Scientist: The target is a cytoplasmic protein from Agaricomycetes fungi, possibly just one domain of it. The site spans helices and loops near its C-terminus, and the binder is a nanobody, numbered sequentially along its chain.

Target sequence: MSALTNVALPITKATITVRVIKSFEYRTERSLVLHELDLQKTTVGELKNIAKQAVKSGPGWKAYRNVDLDTLKLYTKAHGAKTSNLIINLDHDDWILGDESKTLAEVGLENETEVSFFNREAYEKYRLNPEIRWDVSG

Starting nanobody: QVQLVESGGGLVRTGGSLRLSCAASGSTSGIYNMKWYRQAPGLQREWIATILYNGKVLYASSVEGRFTGSRENEETVYLYLNNLEPEDTAVYYCEVWNSGDSRYYWGQGTQVTVSS

Structure prediction before any mutation:
């Protein structure tokens, strides 16, 4: 009997990965996996609130609570595609989800879509000088 | 290709106001968001505002409340600079991402000088 694997979940019961970024230059990130999302009813603004609440109260998120998380950007448009060698795609400014009133389906999320959640000002500073920090700071 | 032209810079006293504009021309159908940056002498270029396709504006903390962005149409945006201070002295640049050729484009900038 073949293994039952990889049946795509419908967009009304989707799994979404939110890649919460503490630091671009030190590549500090942690994934928050959200299950059973109705992408046709959940808005961009609601996703931000869900993710912020999970970071605020969840175990293992203490180091991320000092980041002003304000911006979502598609990391991939569909499952399986990833930005090569970067914590975030610095191209595709059109993948920033700027309209909080749109539903997740309207802005192109599907089951297993990954989005990045970060501070916009830090992102824009990093984009202009995308260095990876490996040295001992301070 | 895309060309961006900023205009509206000049010399103004502390507390004064200016309106900057950025106009895109060329193959502009892939332009979505239009962004403002500035660079003061001896400093790195800093992001100050993004005017989204739908007209919503996101601001850097250093200018929020004093600067106002607006979109006239898909190819032209404004940045209203109010309550200007000497630290606002910089060359102001416009930038776009063009999905049509997968490139960022920059304008040549417009100088803003704020005197005491």
């Amino acid at each position: 009997m073949s293994a039952l694997t990889n049946v795509a979940l419908p967009i009304t019961k989707a799994t979404i990965t939110v890649r919460v970024i503490k630091s671009f230059e030190y590549r500090t990130e942690r994934s928050l996996v959200l299950h059973e999302l109705d992408l046709q009813k959940t808005t961009v603004g609601e996703l931000k609130n869900i993710a912020k609440q999970a970071v605020k109260s969840g175990p293992g998120w203490k180091a991320y609570r000092n980041v002003d998380l304000d911006t979502l950007k598609l990391y991939t448009k569909a499952h399986g595609a990833k930005t090569s060698n970067l914590i975030i795609n610095l191209d595709h400014d059109d993948w920033i989800l700027g309209d909080e009133s749109k539903t997740l389906a309207e802005v192109g999320l599907e089951n297993e879509t990954e989005v990045s959640f970060f501070n916009r000002e830090a992102y824009e500073k990093y984009r202009l000088n995308p260095e990876i920090r490996w040295d001992v700071s301070g | 290709q895309v060309q961006l032209v900023e205009s509206g810079g000049g010399l103004v006293r502390t507390g004064g106001s200016l309106r900057l504009s950025c106009a895109a021309s060329g193959s502009t159908s892939g332009i979505y968001n239009m962004k403002w940056y500035r660079q003061a002498p001896g400093l790195q270029r800093e992001w100050i505002a993004t005017i989204l396709y739908n007209g919503k504006v996101l601001y850097a903390s250093s200018v929020e409340g004093r600067f106002t962005g607006s979109r006239e149409n898909e190819e032209t945006v404004y940045l209203y600079l109010n309550n200007l201070e000497p630290e606002d002295t910089a060359v102001y640049y416009c930038e776009v991402w063009n999905s049509g050729d997968s490139r960022y484009y920059w304008g040549q900038g417009t100088q803003v000088t704020v005197s005491s």

Colleague: Every structure and outcome here is computed, with no experimental measurement behind it. Replaced residues are always the binder's, and the partners they touch are the target's.

Scientist: The first trial is L58G, in CDR2, where leucine grazes target Arg120. Does it bind more tightly than the starting design?

Colleague: No, predicted binding is far weaker, and no reliable pose emerges. So faint a contact hardly explains that; glycine may loosen the strand. The starting design remains the current lead.

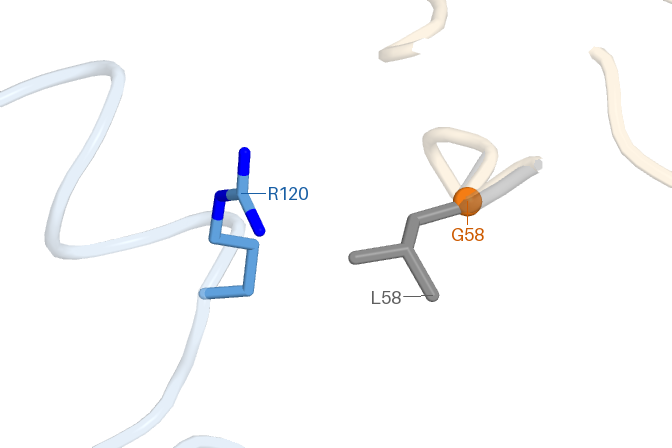
L58G laid onto the earlier pose near target Arg120, with the old side chain gray, the new orange and target residues blue. These views use one predicted model apiece and draw its polar contacts as dashes; the text follows the consensus of the predictions, so the two can differ.

Scientist: In CDR1, Tyr32 rests against target Asp94 and Asn33 hydrogen-bonds to Asp93. Does Y32T+N33E enhance affinity?

Colleague: Yes, predicted affinity rises, making this the current lead. Thr32 has no lasting contact, while Glu33 forms a salt bridge with target Arg120, despite sitting near the like-charged Asp93. The bridge may help, but this trial cannot separate the replacements.

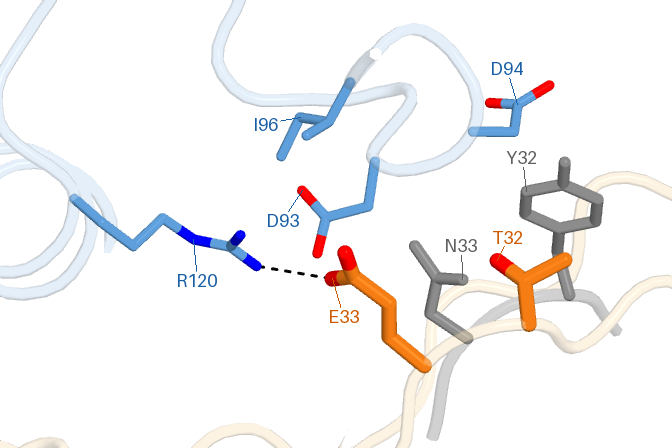
Y32T+N33E with target Asp93, Asp94, Ile96 and Arg120.

Scientist: Tyr59 in CDR2 brushes target Glu121. Tyr104 in CDR3 hydrogen-bonds to Asp93 and the Leu90 backbone, and lies against Asp93 and Arg127. Does Y59M+Y104F favour binding?

Colleague: It seems to make little predicted difference, so neither is kept. Met59 makes no stable contact. Phe104 loses the hydrogen bonds but packs against target Asp91, Asp93 and Arg127, suggesting the ring matters more than its hydroxyl.

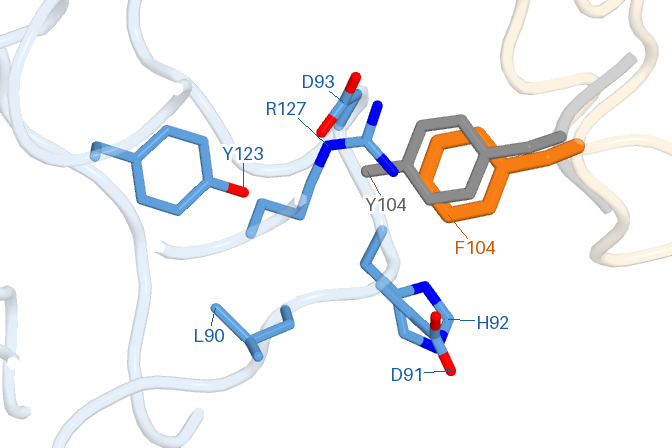
Y104F with target Leu90, Asp91, Asp93 and Arg127.

Scientist: Leu52 in CDR2 now just skims target Gly98. Would L52I be a step backward?

Colleague: No, a predicted step forward, and it joins the current lead. Ile52 settles against Gly98. Glycine leaves the backbone exposed, and isoleucine's branching may fit that surface better.

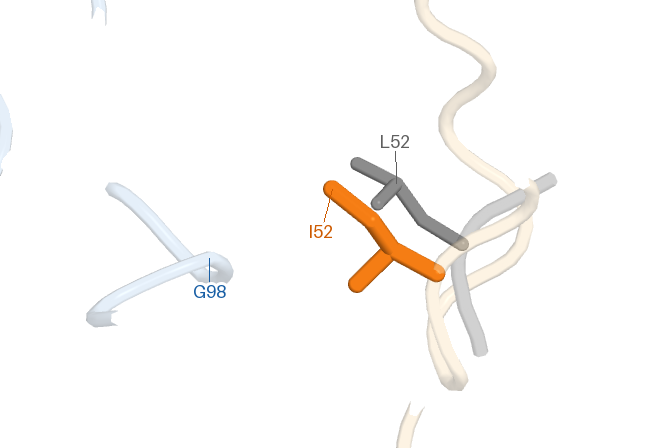
L52I with target Gly98.

Scientist: Also in CDR2, Thr50 leans on target Arg120, while Tyr59 has no regular partner. Does T50E+Y59N bind more tightly?

Colleague: No, modelled binding is much weaker. Glu50 bridges to Arg120 but approaches target Asp93, and the binder's Glu33 loses its own bridge. Asn59 remains unengaged. Crowded negative charge is a plausible cause, though either replacement could contribute.

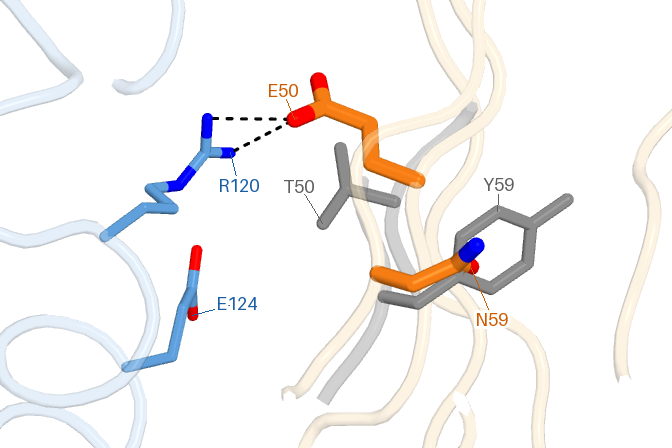
T50E+Y59N with target Arg120 and Glu124.

Scientist: Glu33 pairs with target Arg120, close to the acidic Asp93 and Glu124. Does reverting it, E33N, enhance affinity?

Colleague: No, computed affinity falls sharply. The pose shifts and Asn33 finds no steady partner. Since Thr32 stays, this suggests glutamate helps hold the present arrangement.

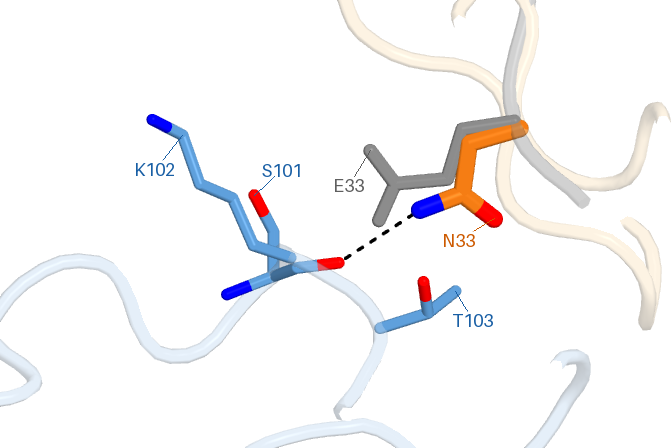
E33N, with the old binder laid onto the new pose, near target Ser101, Lys102 and Thr103.

Scientist: Lys35 in CDR1 forms salt bridges with target Asp93 and Glu124, near Arg120 and Arg127. Tyr104 retains its hydrogen bonds and packing. Does K35R+Y104F favour binding?

Colleague: The prediction strongly disfavours it. Arg35 keeps the bridges and presses on target Arg127, while Phe104 loses its hold on Leu90 and Asp93. The binder's Tyr37 also loses its hydrogen bond to Glu124. Phenylalanine was tolerated in another pairing, so I suspect the bulkier arginine among positive neighbours, without being able to isolate it.

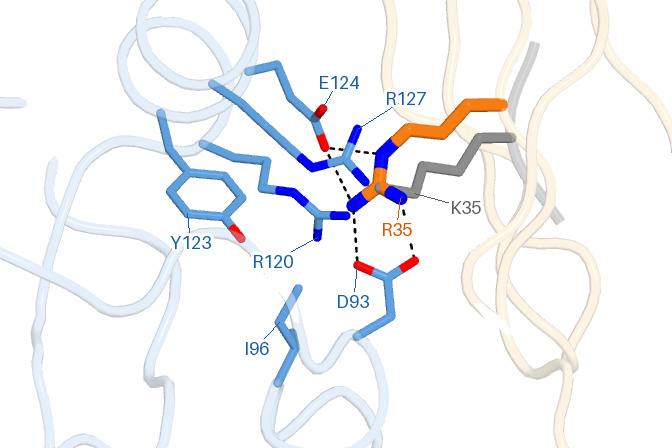
K35R with target Asp93, Arg120, Glu124 and Arg127.

Scientist: Glu33 still bridges to target Arg120, and Ser102 in CDR3 grazes His92. Would E33Y+S102Q be a step backward?

Colleague: Yes, a large one in the predictions, with no trustworthy pose. Trading an acid for a bulky ring may be responsible, but Gln102 could share the blame.

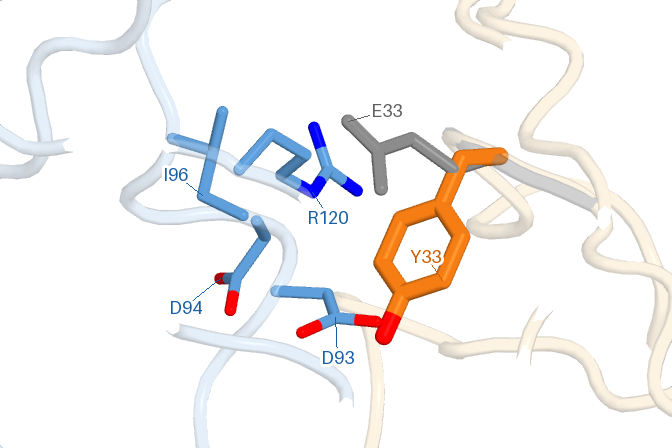
E33Y laid onto the earlier pose, with target Asp93, Asp94, Ile96 and Arg120.

Scientist: In CDR3, Ser99 touches target Asp94, and Tyr104 spans Leu90, Asp91, Asp93 and Arg127. Does S99T+Y104V bind more tightly?

Colleague: No, expected binding is far weaker, and the pose is uncertain. Valine probably cannot cover what the ring does, though threonine's part is unknown.

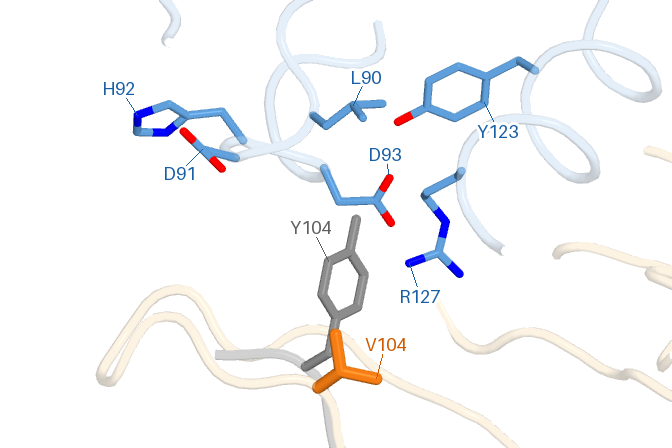
Y104V with target Leu90, Asp91, Asp93 and Arg127.

Scientist: Tyr53 in CDR2 packs against target Asp99 and hydrogen-bonds to it. Does Y53W enhance affinity?

Colleague: No, predicted affinity is diminished. Trp53 keeps the packing without the hydrogen bond, and the binder's Ile52 comes off target Gly98. The larger ring may disturb the loop's fit.

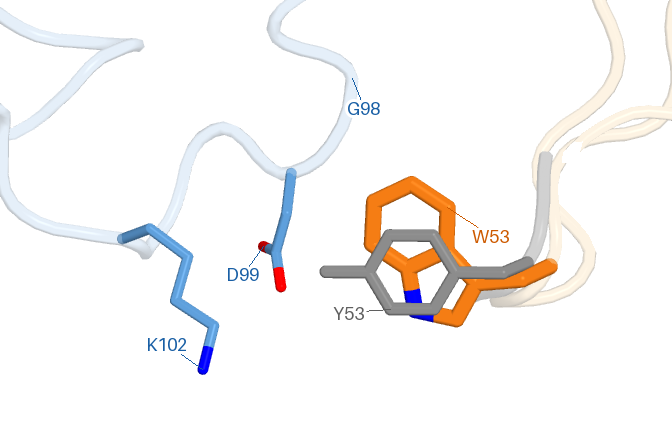
Y53W with target Gly98, Asp99 and Lys102.

Scientist: Its neighbour Asn54 lightly touches target Gly98 and Asp99. Does N54L favour binding?

Colleague: The model disfavours it. Leu54 packs against Asp99, but the binder's Tyr53 loses its grip there. A greasy side chain is probably a poor partner for that carboxylate.

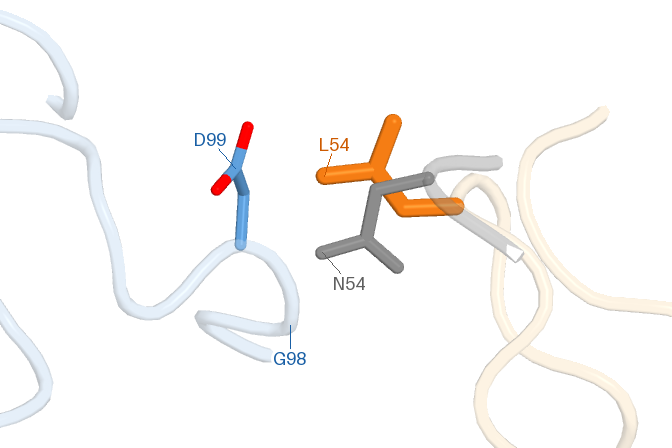
N54L with target Gly98 and Asp99.

Scientist: Would Y104P alone be a step backward, given the tyrosine's contacts with target Leu90, Asp91, Asp93 and Arg127?

Colleague: Yes, predicted binding worsens. Pro104 only just reaches Arg127, and the other contacts vanish. That again points to the value of a broad ring.

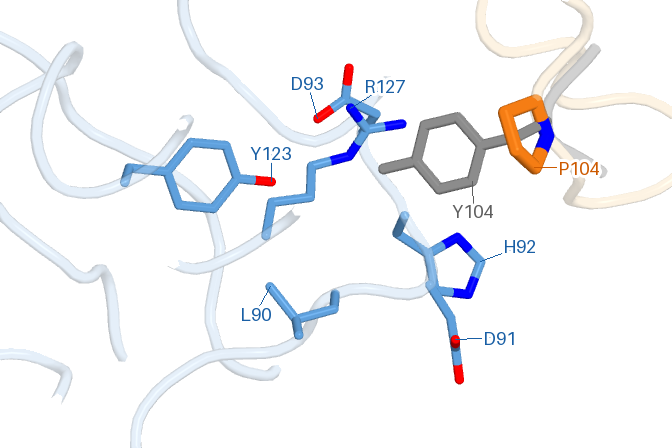
Y104P with target Leu90, Asp91, Asp93 and Arg127.

Scientist: Val57 in CDR2 has no consistent target contact. Does V57T bind more tightly?

Colleague: No, computed binding is essentially unchanged, and valine stays. Thr57 is similar in shape and also stays clear of the target, which may explain the indifference.

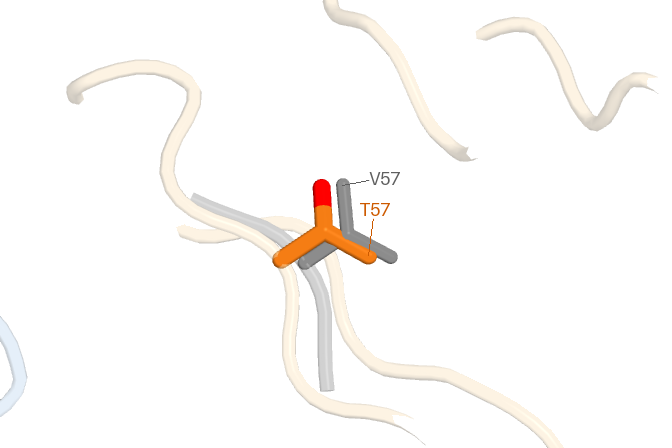
V57T, with no target residue close enough to draw.

Scientist: Back at Glu33 and its salt bridge to target Arg120, does E33Q enhance affinity?

Colleague: No, modelled affinity declines, though less than with asparagine. Gln33 hydrogen-bonds to Arg120 and the target's Asp93 backbone. Its length may preserve part of glutamate's role, while the charge appears to add something more.

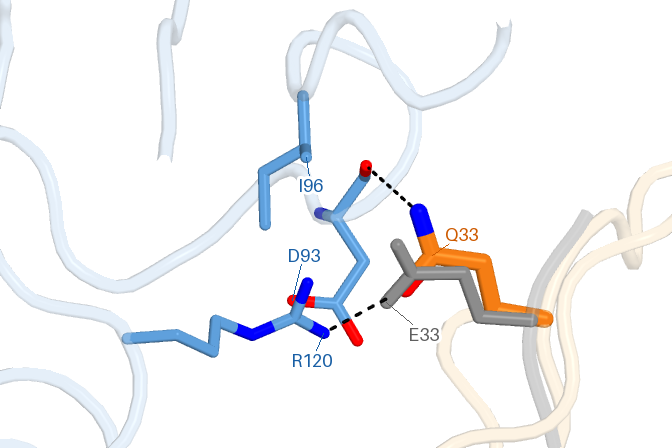
E33Q with target Asp93, Ile96 and Arg120.

Scientist: Thr50 still rests on target Arg120. Does T50H favour binding?

Colleague: The prediction favours it, and it enters the current lead. His50 packs against target Ile96 and Arg120 and hydrogen-bonds to the arginine. The ring seems to fill space and offer a polar partner without adding negative charge near Asp93. The gain comes even though the binder's Glu33 loses its salt bridge and Tyr53 its hydrogen bond.

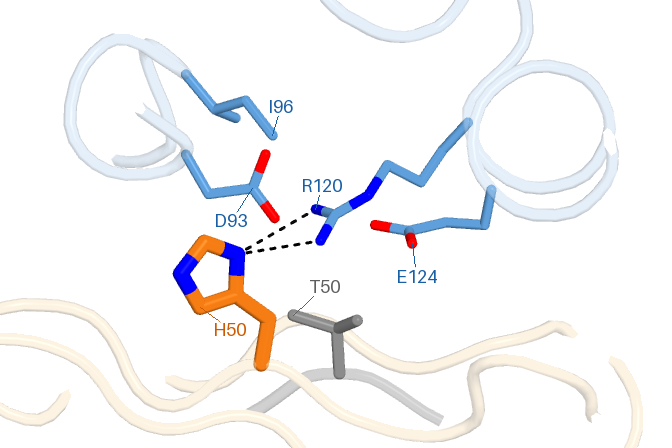
T50H with target Asp93, Ile96, Arg120 and Glu124.

Scientist: Leu58 now lies against target Gly98. Would L58E be a step backward?

Colleague: Yes, binding is expected to worsen. Glu58 gains a salt bridge with target Arg120 but leaves Gly98. An exposed ion pair may not repay the loss of leucine's packing.

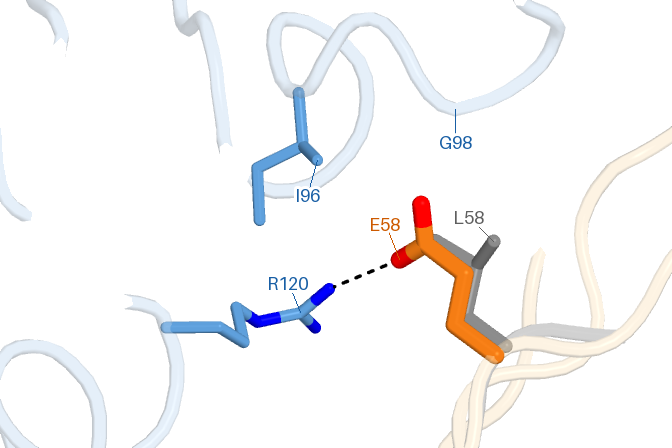
L58E with target Ile96, Gly98 and Arg120.

Scientist: With His50 present, Glu33 simply packs against target Asp94. Does E33N bind more tightly in this setting?

Colleague: No, predicted binding is again far weaker, now without a dependable pose. The Arg120 bridge therefore cannot be glutamate's whole contribution, and the contacts leave the rest unexplained.

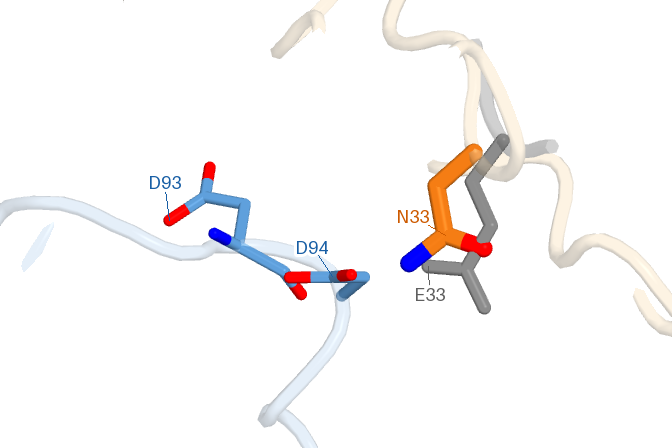
E33N laid onto the earlier pose, with target Asp93 and Asp94.

Scientist: Lys56 in CDR2 packs against target Asp99 and forms a salt bridge with it, while Leu58 covers Gly98. Does K56R+L58Y enhance affinity?

Colleague: No, computed affinity drops. Arg56 loses the bridge and merely brushes target Gly98 and Glu100. Tyr58 packs against Gly98 and hydrogen-bonds to its backbone, but the binder's His50 leaves Ile96. Those losses may outweigh the gains, and neither replacement can be singled out.

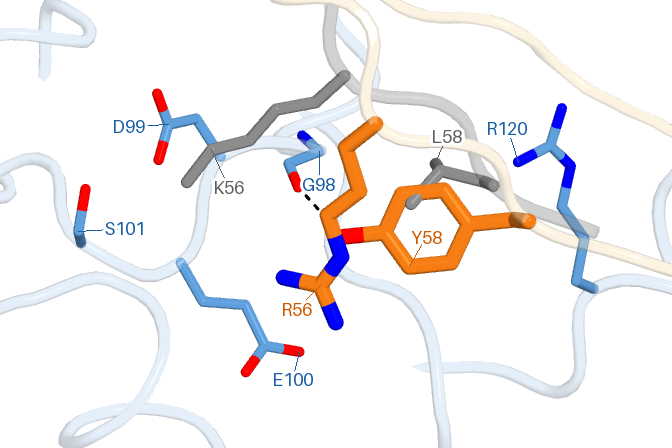
K56R+L58Y with target Gly98, Asp99, Glu100 and Arg120.

Scientist: Which design is best overall?

Colleague: The one carrying Y32T+N33E+T50H+L52I. It has a confidently modelled interface and is predicted to bind far better than the start.

Final nanobody: QVQLVESGGGLVRTGGSLRLSCAASGSTSGITEMKWYRQAPGLQREWIAHIIYNGKVLYASSVEGRFTGSRENEETVYLYLNNLEPEDTAVYYCEVWNSGDSRYYWGQGTQVTVSS

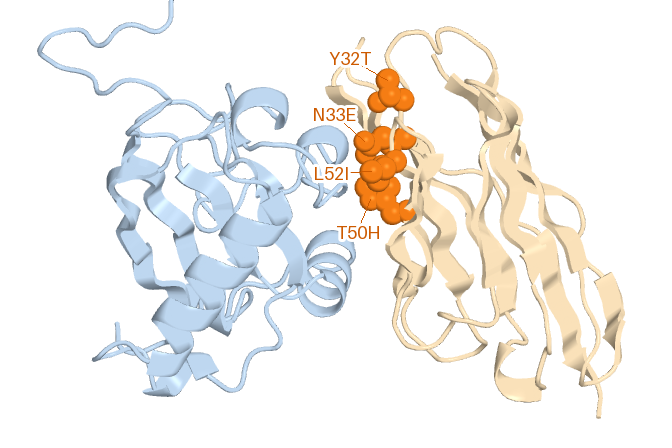
The final complex, with the target pale blue, the binder pale orange and side chains that differ from the start as orange spheres.

Scientist: So what does this target want from a binder?

Colleague: The predictions favour glutamate at binder position 33, lysine at 35 against target Asp93, and histidine at 50 against Ile96 and Arg120. Along the target's Gly98 and Asp99, they favour hydrophobic Ile52 and Leu58, with Tyr53, polar Asn54 and positive Lys56 retained. An aromatic ring at binder position 104 suits target Asp91, Asp93 and Arg127.

Other contacts go untested. The binder's Tyr37, Arg45, Trp47, Ser61 and Trp106 hold the target helix from Arg120 to Leu128, while its Glu95 pairs with Arg127 and its Trp97 covers Asp91 to Asp93.

The predictions argue against amides at binder position 33, glycine or glutamate at 58, tryptophan at 53, leucine at 54 and losing the ring at 104. Glutamate at 50 and arginine at 35 or 56 are suspect, though seen only in pairs. On this mixed-charge surface, a new salt bridge is no assurance of better predicted binding when it displaces existing contacts.